User: The target is toxin RelE4, and the binder is a nanobody, numbered sequentially along its chain.

Target: MHSLVWKKQALADLLKIVQHIAQDNPDAAEALADDIEAKVGKLREFPEMYNPGRKRGTRELVAHENYIVVYRVTVKRVDVLRVKHAAQQWP

Starting nanobody: QLQLVESGGGLVQAGGSLRLSCTASGSARFSGWFRQGPGKEREFVAYILIKLGMTYYADSVKGRFTISRDNAKNTLYLQMNSLKSEDTAVYYCAARPRGYRGDRVWGKGTRVTVSS

The two are predicted to dock like this:
Amino acid sequence: MHSLVWKKQALADLLKIVQHIAQDNPDAAEALADDIEAKVGKLREFPEMYNPGRKRGTRELVAHENYIVVYRVTVKRVDVLRVKHAAQQWP
Amino acid sequence: QLQLVESGGGLVQAGGSLRLSCTASGSARFSGWFRQGPGKEREFVAYILIKLGMTYYADSVKGRFTISRDNAKNTLYLQMNSLKSEDTAVYYCAARPRGYRGDRVWGKGTRVTVSS
Repeated sequence: MHSLVWKKQALADLLKIVQHIAQDNPDAAEALADDIEAKVGKLREFPEMYNPGRKRGTRELVAHENYIVVYRVTVKRVDVLRVKHAAQQWP
Repeated sequence: QLQLVESGGGLVQAGGSLRLSCTASGSARFSGWFRQGPGKEREFVAYILIKLGMTYYADSVKGRFTISRDNAKNTLYLQMNSLKSEDTAVYYCAARPRGYRGDRVWGKGTRVTVSS
């Protein structure tokens, strides 16, 4: 079972998303944060469940219809690197 | 049955400070603070997501209000500084019983009145 670490940038990413939604729909913002945290938490048990990401050494989890979590797996640890809107990843 | 009791409200002059408390009767996962001003709909004030150590605030209170928690006392706090007349409202806390994903439980509220 891997440990799970949210890197500073991933927390900042999530905070920006949640605060933006909360201006108009605070309950949806709370629900999204809960959903993302819960799905990311499962990476402790299943760190390689999702496909390799676009950047070398990373993987991507579709945490919500419009949100992707970028993470890295090392020997005993999962590092959560970024939380991105799906449209931001399309050139 | 989870019960939430807010306290610490009162009358304060503009520019002043108050600290609100919300004590839960049992193990709870706090959501945060909301308020309802005269003639207005209830609005969020501050949220806390404990597992991630995240807090976030409505734009109208950012930089002036601070949400915090004391697990030993089963209590959620709202420190309100630089109060304005626009902050006049009934303030409510919300939480869920620990491990419960259904509807939030609300307190009865505590009234804050900010005089000019």

Expert: Every structure and binding outcome here comes from computation rather than experiment.

User: The first candidate has tyrosine in place of Arg29 and valine in place of Leu52. Arg29 forms a salt bridge with target Asp34, and Leu52 rests against target Trp6, Leu11 and Glu37. What happens?

Expert: Predicted binding is weaker, so the start remains the reference, the best design so far. No reliable pose emerges. Losing the charge pair or shortening the hydrophobic side chain could be responsible.

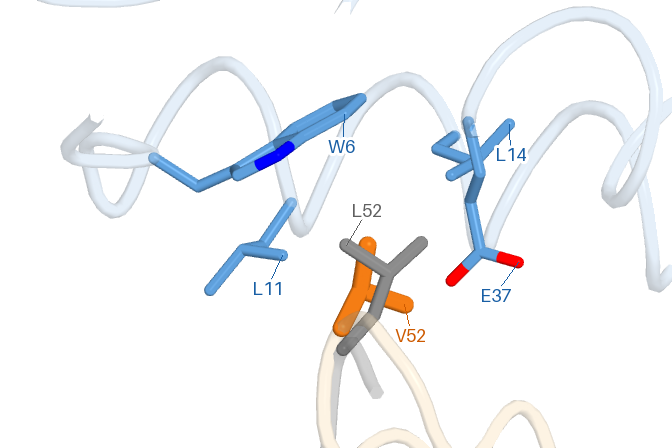
Valine in place of Leu52 near target Trp6, Leu11, Leu14 and Glu37, with the old side chain gray, the new orange and target residues blue. These views use one predicted model apiece and draw its polar contacts as dashes; only those that persist from model to model count as bonds in the text.

User: What about phenylalanine in place of Tyr47, which touches target Pro26 and Glu30 and hydrogen-bonds to target Asp27 and the Pro26 backbone?

Expert: Predicted binding is much stronger, and this becomes the reference. Phe47 keeps only the Pro26 contact. Binder Tyr57 gains a backbone hydrogen bond to target Gln19, which binder Tyr56 stops touching. Removing the hydroxyl may let this particular binder settle differently.

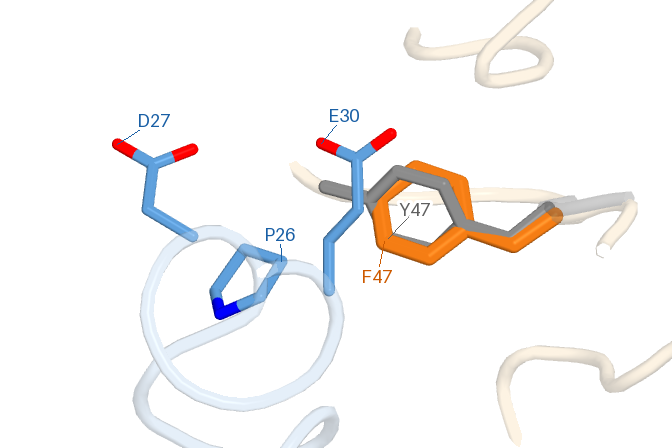
Phenylalanine in place of Tyr47, near target Pro26, Asp27 and Glu30.

User: Next come leucine in place of Met54, which contacts target Leu14 and Leu15, and histidine in place of Arg96, which pairs with target Glu30. The result?

Expert: Both swaps carry forward, with stronger predicted binding. Leu54 meets target Leu11 and Leu14, His96 hydrogen-bonds to Glu30, and binder Tyr56 regains target Gln19. Leucine may fit this hydrophobic helix face better, though neither swap is tested alone.

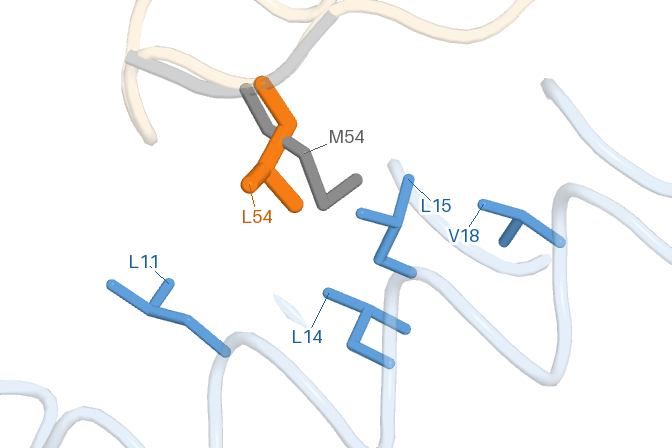
Leucine in place of Met54, near target Leu11, Leu14, Leu15 and Val18.

User: How about histidine in place of Phe30, tyrosine in place of Phe47 and arginine in place of His96? Phe30 has no lasting contact, Phe47 touches target Pro26, and His96 bonds to target Glu30.

Expert: Predicted binding is stronger, making this the reference. All three new residues contact Glu30, Tyr47 with a hydrogen bond. His30 also hydrogen-bonds to target Asp34, and Arg96 forms salt bridges with target Asp27 and Glu30. Binder Ser31 loses Glu30, and binder Tyr56 loses target Leu15. Hydrogen-bond donors plausibly suit this acidic helix, while the value of tyrosine's hydroxyl may depend on its neighbours.

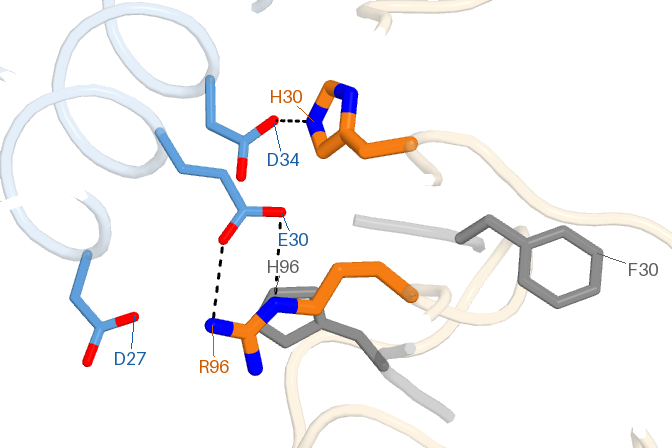
Arginine in place of His96 and histidine in place of Phe30, near target Asp27, Glu30 and Asp34.

User: Consider alanine in place of both Lys51 and Thr55, with serine in place of Arg101. Lys51 lies against target Glu37, Thr55 grazes target Leu15, and Arg101 skims target Asp34 and Asp35. What follows?

Expert: Stronger predicted binding makes this the reference. The small replacements hardly engage the target, but binder His30 gains a hydrogen bond to Glu37, while binder Arg96 loses target Asp27. Trimming Lys51 might free Glu37 for His30, although the credit belongs to the set.

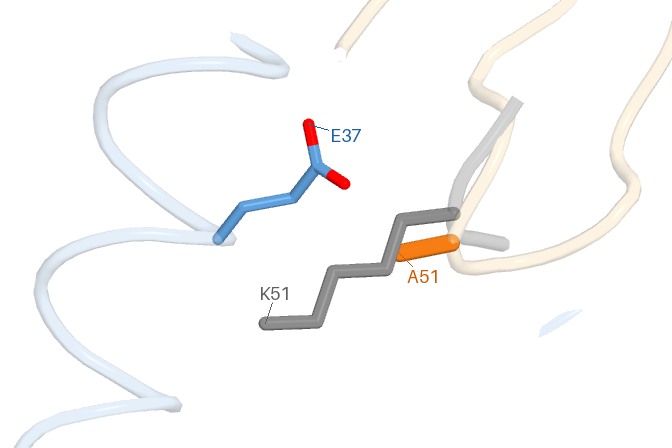
Alanine in place of Lys51, near target Glu37.

User: And alanine in place of Leu54, with asparagine in place of Arg96? Leu54 covers target Leu11, Leu14 and Leu15, and Arg96 pairs with target Glu30.

Expert: Predicted binding is weaker, so neither is kept. Ala54 misses Leu14, Asn96 offers Glu30 a neutral hydrogen bond, and binder His30 loses its bond to target Asp34. Less hydrophobic cover and less charge attraction could both matter.

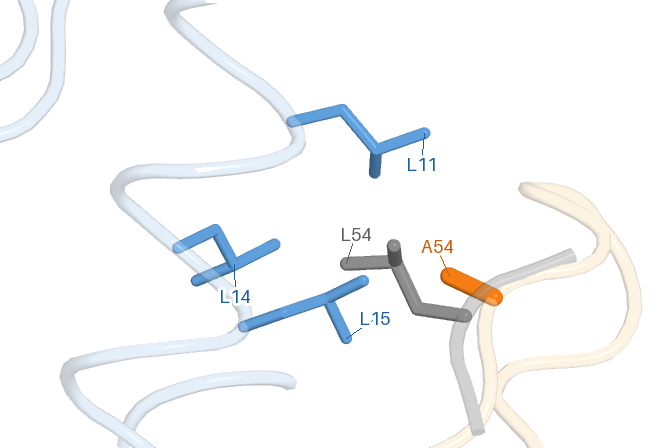
Alanine in place of Leu54, near target Leu11, Leu14 and Leu15.

User: What of isoleucine in place of Leu52 and glutamine in place of Arg104? Leu52 contacts target Trp6, Leu11 and Glu37, and Arg104 forms salt bridges with target Asp27 and Glu30.

Expert: This candidate has much weaker predicted binding and no dependable pose. Glutamine cannot form salt bridges, and isoleucine branches nearer the backbone, so either charge or shape may be the cause.

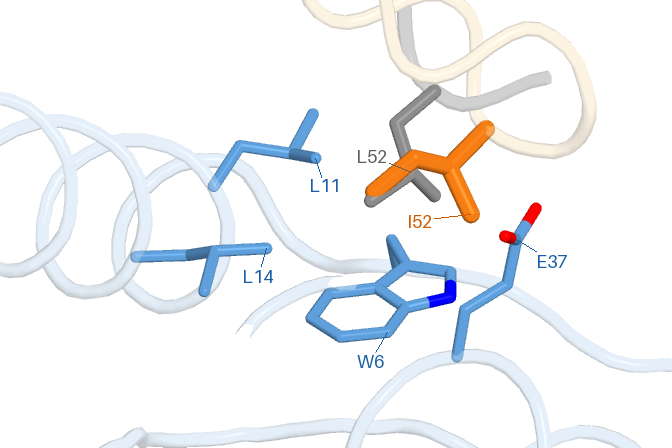
Isoleucine in place of Leu52, near target Trp6, Leu11, Leu14 and Glu37.

User: Take lysine in place of Arg29, arginine in place of His30 and aspartate in place of Arg98. Arg29 pairs with target Asp34, His30 bonds to target Glu30, Asp34 and Glu37, and Arg98 has no stable partner. How does it compare?

Expert: Predicted binding comes out weaker. Arg30 forms salt bridges with Glu30 and Asp34 but misses Glu37. Lys29 and Asp98 hold no contact, and binder Leu54 loses target Leu15. The new bridges apparently fail to offset the losses.

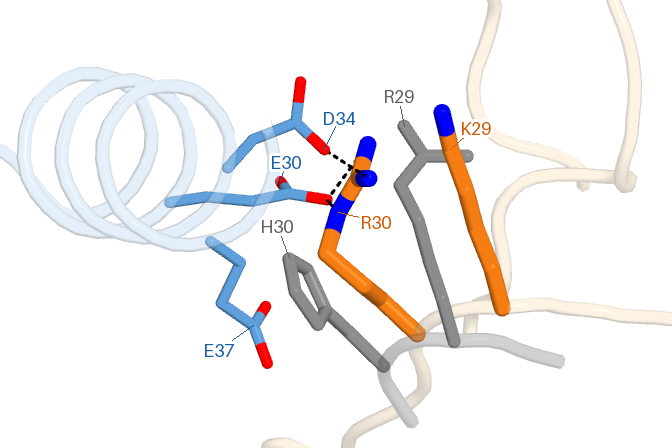
Arginine in place of His30 and lysine in place of Arg29, near target Glu30, Asp34 and Glu37.

User: What about asparagine in place of His30, valine in place of Leu49 and tyrosine in place of Arg96? His30 bonds to those three acids, Leu49 touches target Ala33, and Arg96 pairs with target Glu30.

Expert: Predicted binding is far weaker, and the binder cannot be placed with confidence. Disturbing three contacts along one helix may be too much.

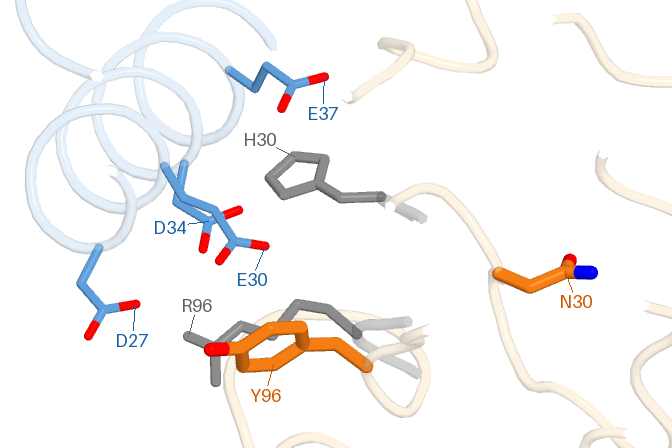
Tyrosine in place of Arg96 and asparagine in place of His30, overlaid on the reference pose near target Asp27, Glu30, Asp34 and Glu37.

User: Another candidate has isoleucine in place of Leu52, methionine in place of Ala55 and threonine in place of Tyr56. Leu52 meets target Trp6, Leu11 and Glu37, Ala55 grazes target Leu15, and Tyr56 covers target Val18, Gln19 and Ala22. How does it fare?

Expert: Its predicted binding is much weaker, with no trustworthy pose. Threonine probably cannot cover the surface a ring does, though the other swaps may contribute.

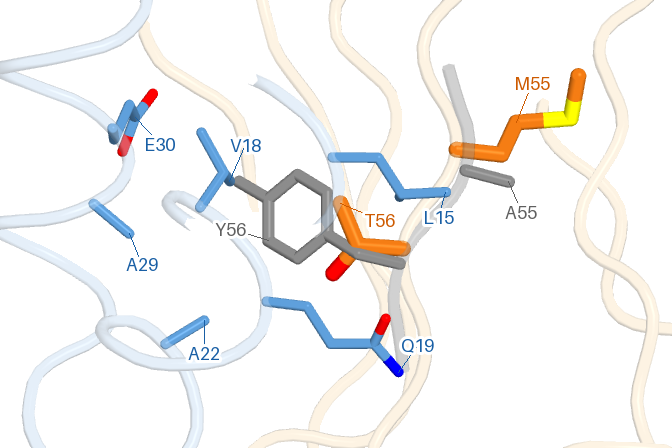
Threonine in place of Tyr56 and methionine in place of Ala55, near target Leu15, Val18, Gln19 and Ala22.

User: And phenylalanine in place of both Leu54 and Tyr56, with tryptophan in place of Ala55? The old residues line the target helix from Leu11 to Ala22, Ala55 only loosely.

Expert: Predicted binding is far weaker. Both phenylalanines keep the old contacts, and Trp55 only brushes target Leu15. However, binder His30 loses its bonds to target Glu30 and Glu37, and binder Leu49 leaves target Ala33. The added bulk may unsettle the fit against the acidic helix.

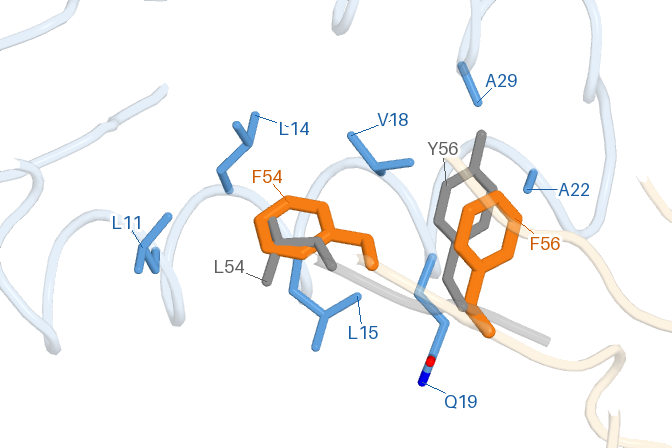
Phenylalanine in place of Tyr56 and Leu54, near target Leu11, Leu14, Leu15, Val18, Gln19 and Ala22.

User: What comes of tyrosine in place of His30, asparagine in place of Tyr47 and threonine in place of Leu54? His30 bonds to three target acids, Tyr47 bonds to target Glu30, and Leu54 covers three target leucines.

Expert: The outcome is weaker predicted binding. Tyr30 and Asn47 scarcely reach Glu30, and Thr54 just grazes target Leu15. Loosened contact with both helices is the likely reason.

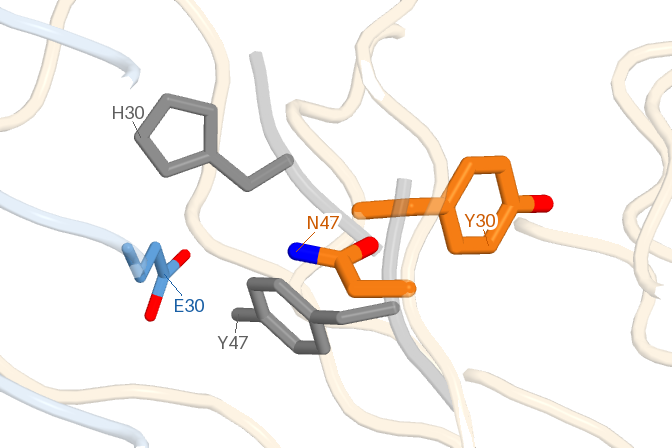
Tyrosine in place of His30 and asparagine in place of Tyr47, near target Glu30, with the old binder overlaid on the new pose.

User: How about lysine in place of Arg29, tyrosine in place of His30 and glutamine in place of Leu49? The old residues engage target Asp34, the three acids and target Ala33, respectively.

Expert: Predicted binding is weaker than the reference's. Lys29 keeps the salt bridge, Tyr30 merely leans on Asp34, and Gln49 touches target Glu37 instead of Ala33. Binder Leu52 and Leu54 both lose target Leu11. Lost hydrogen bonds and hydrophobic contact may share the blame.

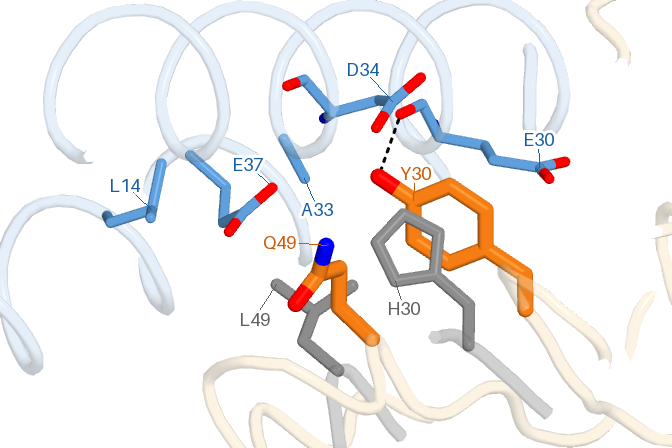
Tyrosine in place of His30 and glutamine in place of Leu49, near target Glu30, Ala33, Asp34 and Glu37.

User: What does asparagine in place of Tyr56 do alone? The ring lies across target Val18, Gln19 and Ala22.

Expert: It makes predicted binding much weaker and leaves no reliable pose. This single swap shows that the position matters, probably because a small polar group cannot replace the ring's broad surface.

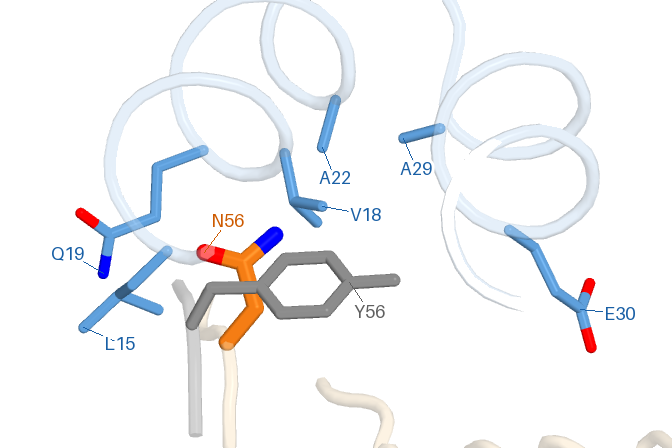
Asparagine in place of Tyr56, near target Leu15, Val18, Gln19 and Ala22.

User: Next are lysine in place of Arg29, tyrosine in place of His30 and methionine in place of Ser31. Arg29 pairs with target Asp34, His30 bonds to the three acids, and Ser31 has no lasting contact. The result?

Expert: Here predicted binding is weaker. Lys29 keeps the bridge, and Tyr30 hydrogen-bonds to Asp34 but not to target Glu30 or Glu37. Met31 finds no partner, and binder Leu54 loses target Leu11. Histidine's compact ring, with two nitrogens, may serve the clustered acids better.

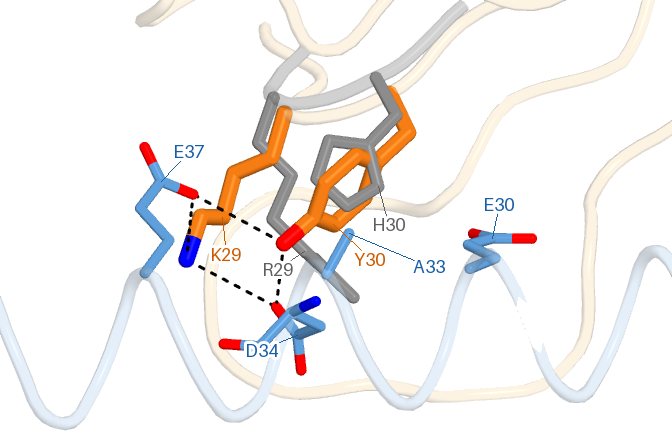
Tyrosine in place of His30 and lysine in place of Arg29, near target Glu30, Ala33, Asp34 and Glu37.

User: And glutamate in place of His30, with histidine in place of Arg96? Both old residues engage target Glu30, and His30 also reaches target Asp34 and Glu37.

Expert: Predicted binding becomes much weaker. The new glutamate makes no stable contact, plausibly repelled by the target's acids, while His96 hydrogen-bonds to target Glu30. His96 appears in an earlier improvement, so the glutamate is the likelier culprit, though it is not isolated.

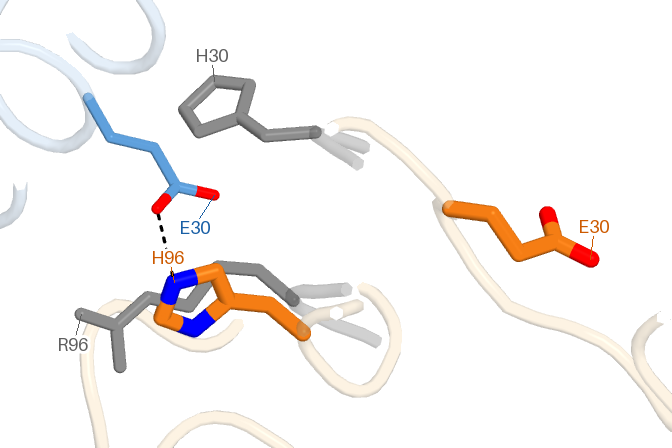
Glutamate in place of His30 and histidine in place of Arg96, near target Glu30, with the old binder overlaid on the new pose.

User: What about methionine in place of His30, leucine in place of Ala55 and phenylalanine in place of Tyr56? His30 bonds to the acids, Ala55 skims target Leu15, and Tyr56 covers target Val18, Gln19 and Ala22.

Expert: Far weaker predicted binding follows. Met30 holds no contact, Leu55 only skims Leu15, and Phe56 trades Ala22 for Leu15. Binder Tyr47 also loses its bond to target Glu30. The missing hydrogen bonds probably contribute.

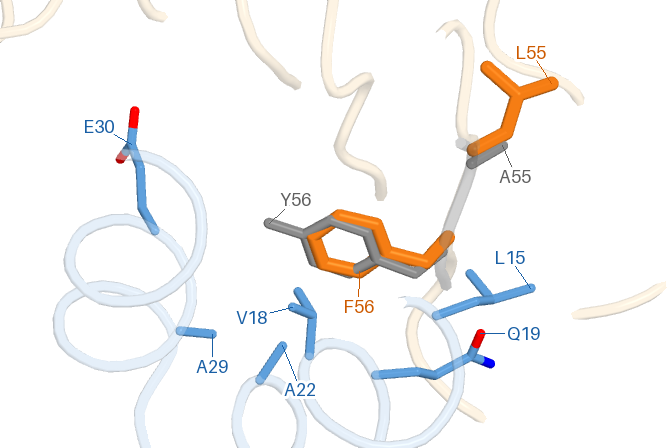
Phenylalanine in place of Tyr56 and leucine in place of Ala55, near target Leu15, Val18, Gln19 and Ala22.

User: What happens with just leucine in place of Arg29, the salt-bridge partner of target Asp34?

Expert: Predicted binding is much weaker. Leu29 has no lasting contact, binder His30 loses its bond to target Glu30, and binder Leu54 loses target Leu15. The salt bridge may help position the wider interface.

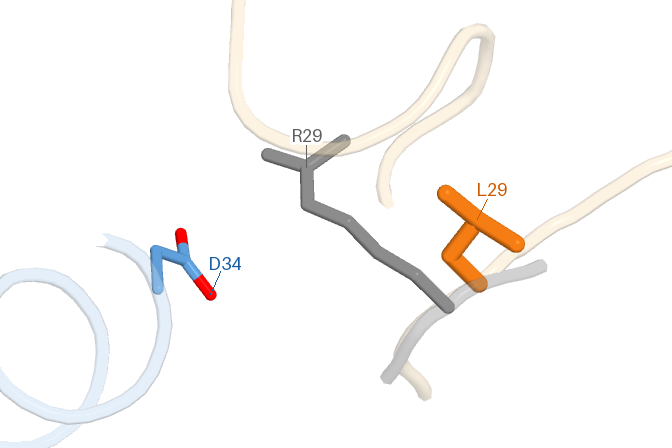
Leucine in place of Arg29, near target Asp34.

User: Consider tyrosine in place of His30, phenylalanine in place of Leu49 and aspartate in place of Arg98. His30 bonds to the acids, Leu49 touches target Ala33, and Arg98 lacks a steady partner. How does it compare?

Expert: Its predicted binding is far weaker. The binder moves, with Phe49 against target Val18, Ala29, Glu30 and Ala33, and Tyr30 disengaged. Binder Phe44 loses target Ala22, and binder Leu54 loses target Leu11. The larger ring may gain its contacts by displacing others.

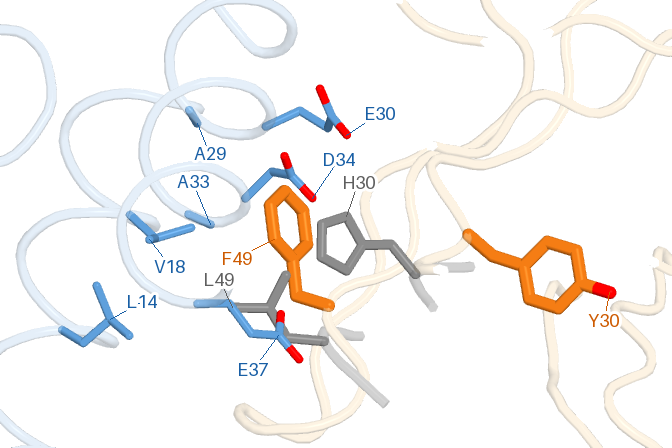
Phenylalanine in place of Leu49 and tyrosine in place of His30, near target Val18, Ala29, Glu30, Ala33 and Asp34.

User: Which design is best overall?

Expert: The fifth candidate, whose predicted binding is much stronger than the start's: QLQLVESGGGLVQAGGSLRLSCTASGSARHSGWFRQGPGKEREFVAYILIALGLAYYADSVKGRFTISRDNAKNTLYLQMNSLKSEDTAVYYCAARPRGYSGDRVWGKGTRVTVSS

It carries His30, Ala51, Leu54, Ala55 and Ser101, with Tyr47 and Arg96 restored, and its interface is confidently modelled.

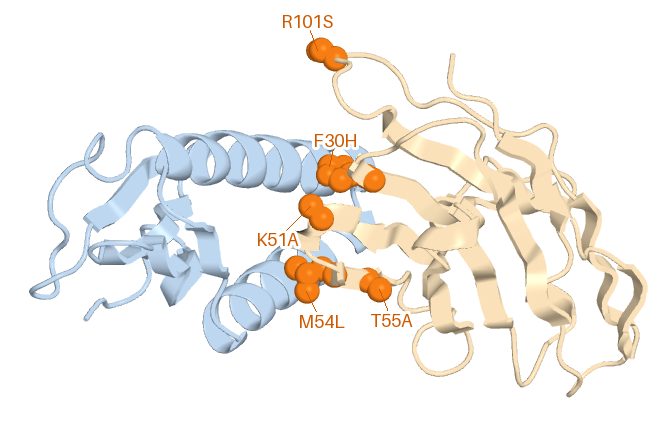
The whole final complex, with the target pale blue, the binder pale orange and side chains differing from the start as orange spheres.

User: What does this target want from a binder?

Expert: The predictions favor positive charges and hydrogen-bond donors facing target Asp27, Glu30, Asp34 and Glu37: arginine at binder positions 29, 96 and 104, and histidine at 30. They also favor leucine at binder positions 49, 52 and 54 against the target's hydrophobic surface, and binder Tyr56 across target Val18, Gln19 and Ala22. Binder Phe44 adds cover over target Ala22 and Pro26, while binder Tyr57 and Asp59 make backbone hydrogen bonds to nearby target glutamines.

Small residues suffice at binder positions 51, 55 and 101. Position 47 appears to suit an aromatic ring, though phenylalanine is untested in the final design. Single swaps argue most clearly against removing the binder's charge at 29 or its ring at 56. Combined swaps suggest also avoiding an acid at 30, bulky rings at 49 or 54, and shortened side chains where the leucines sit.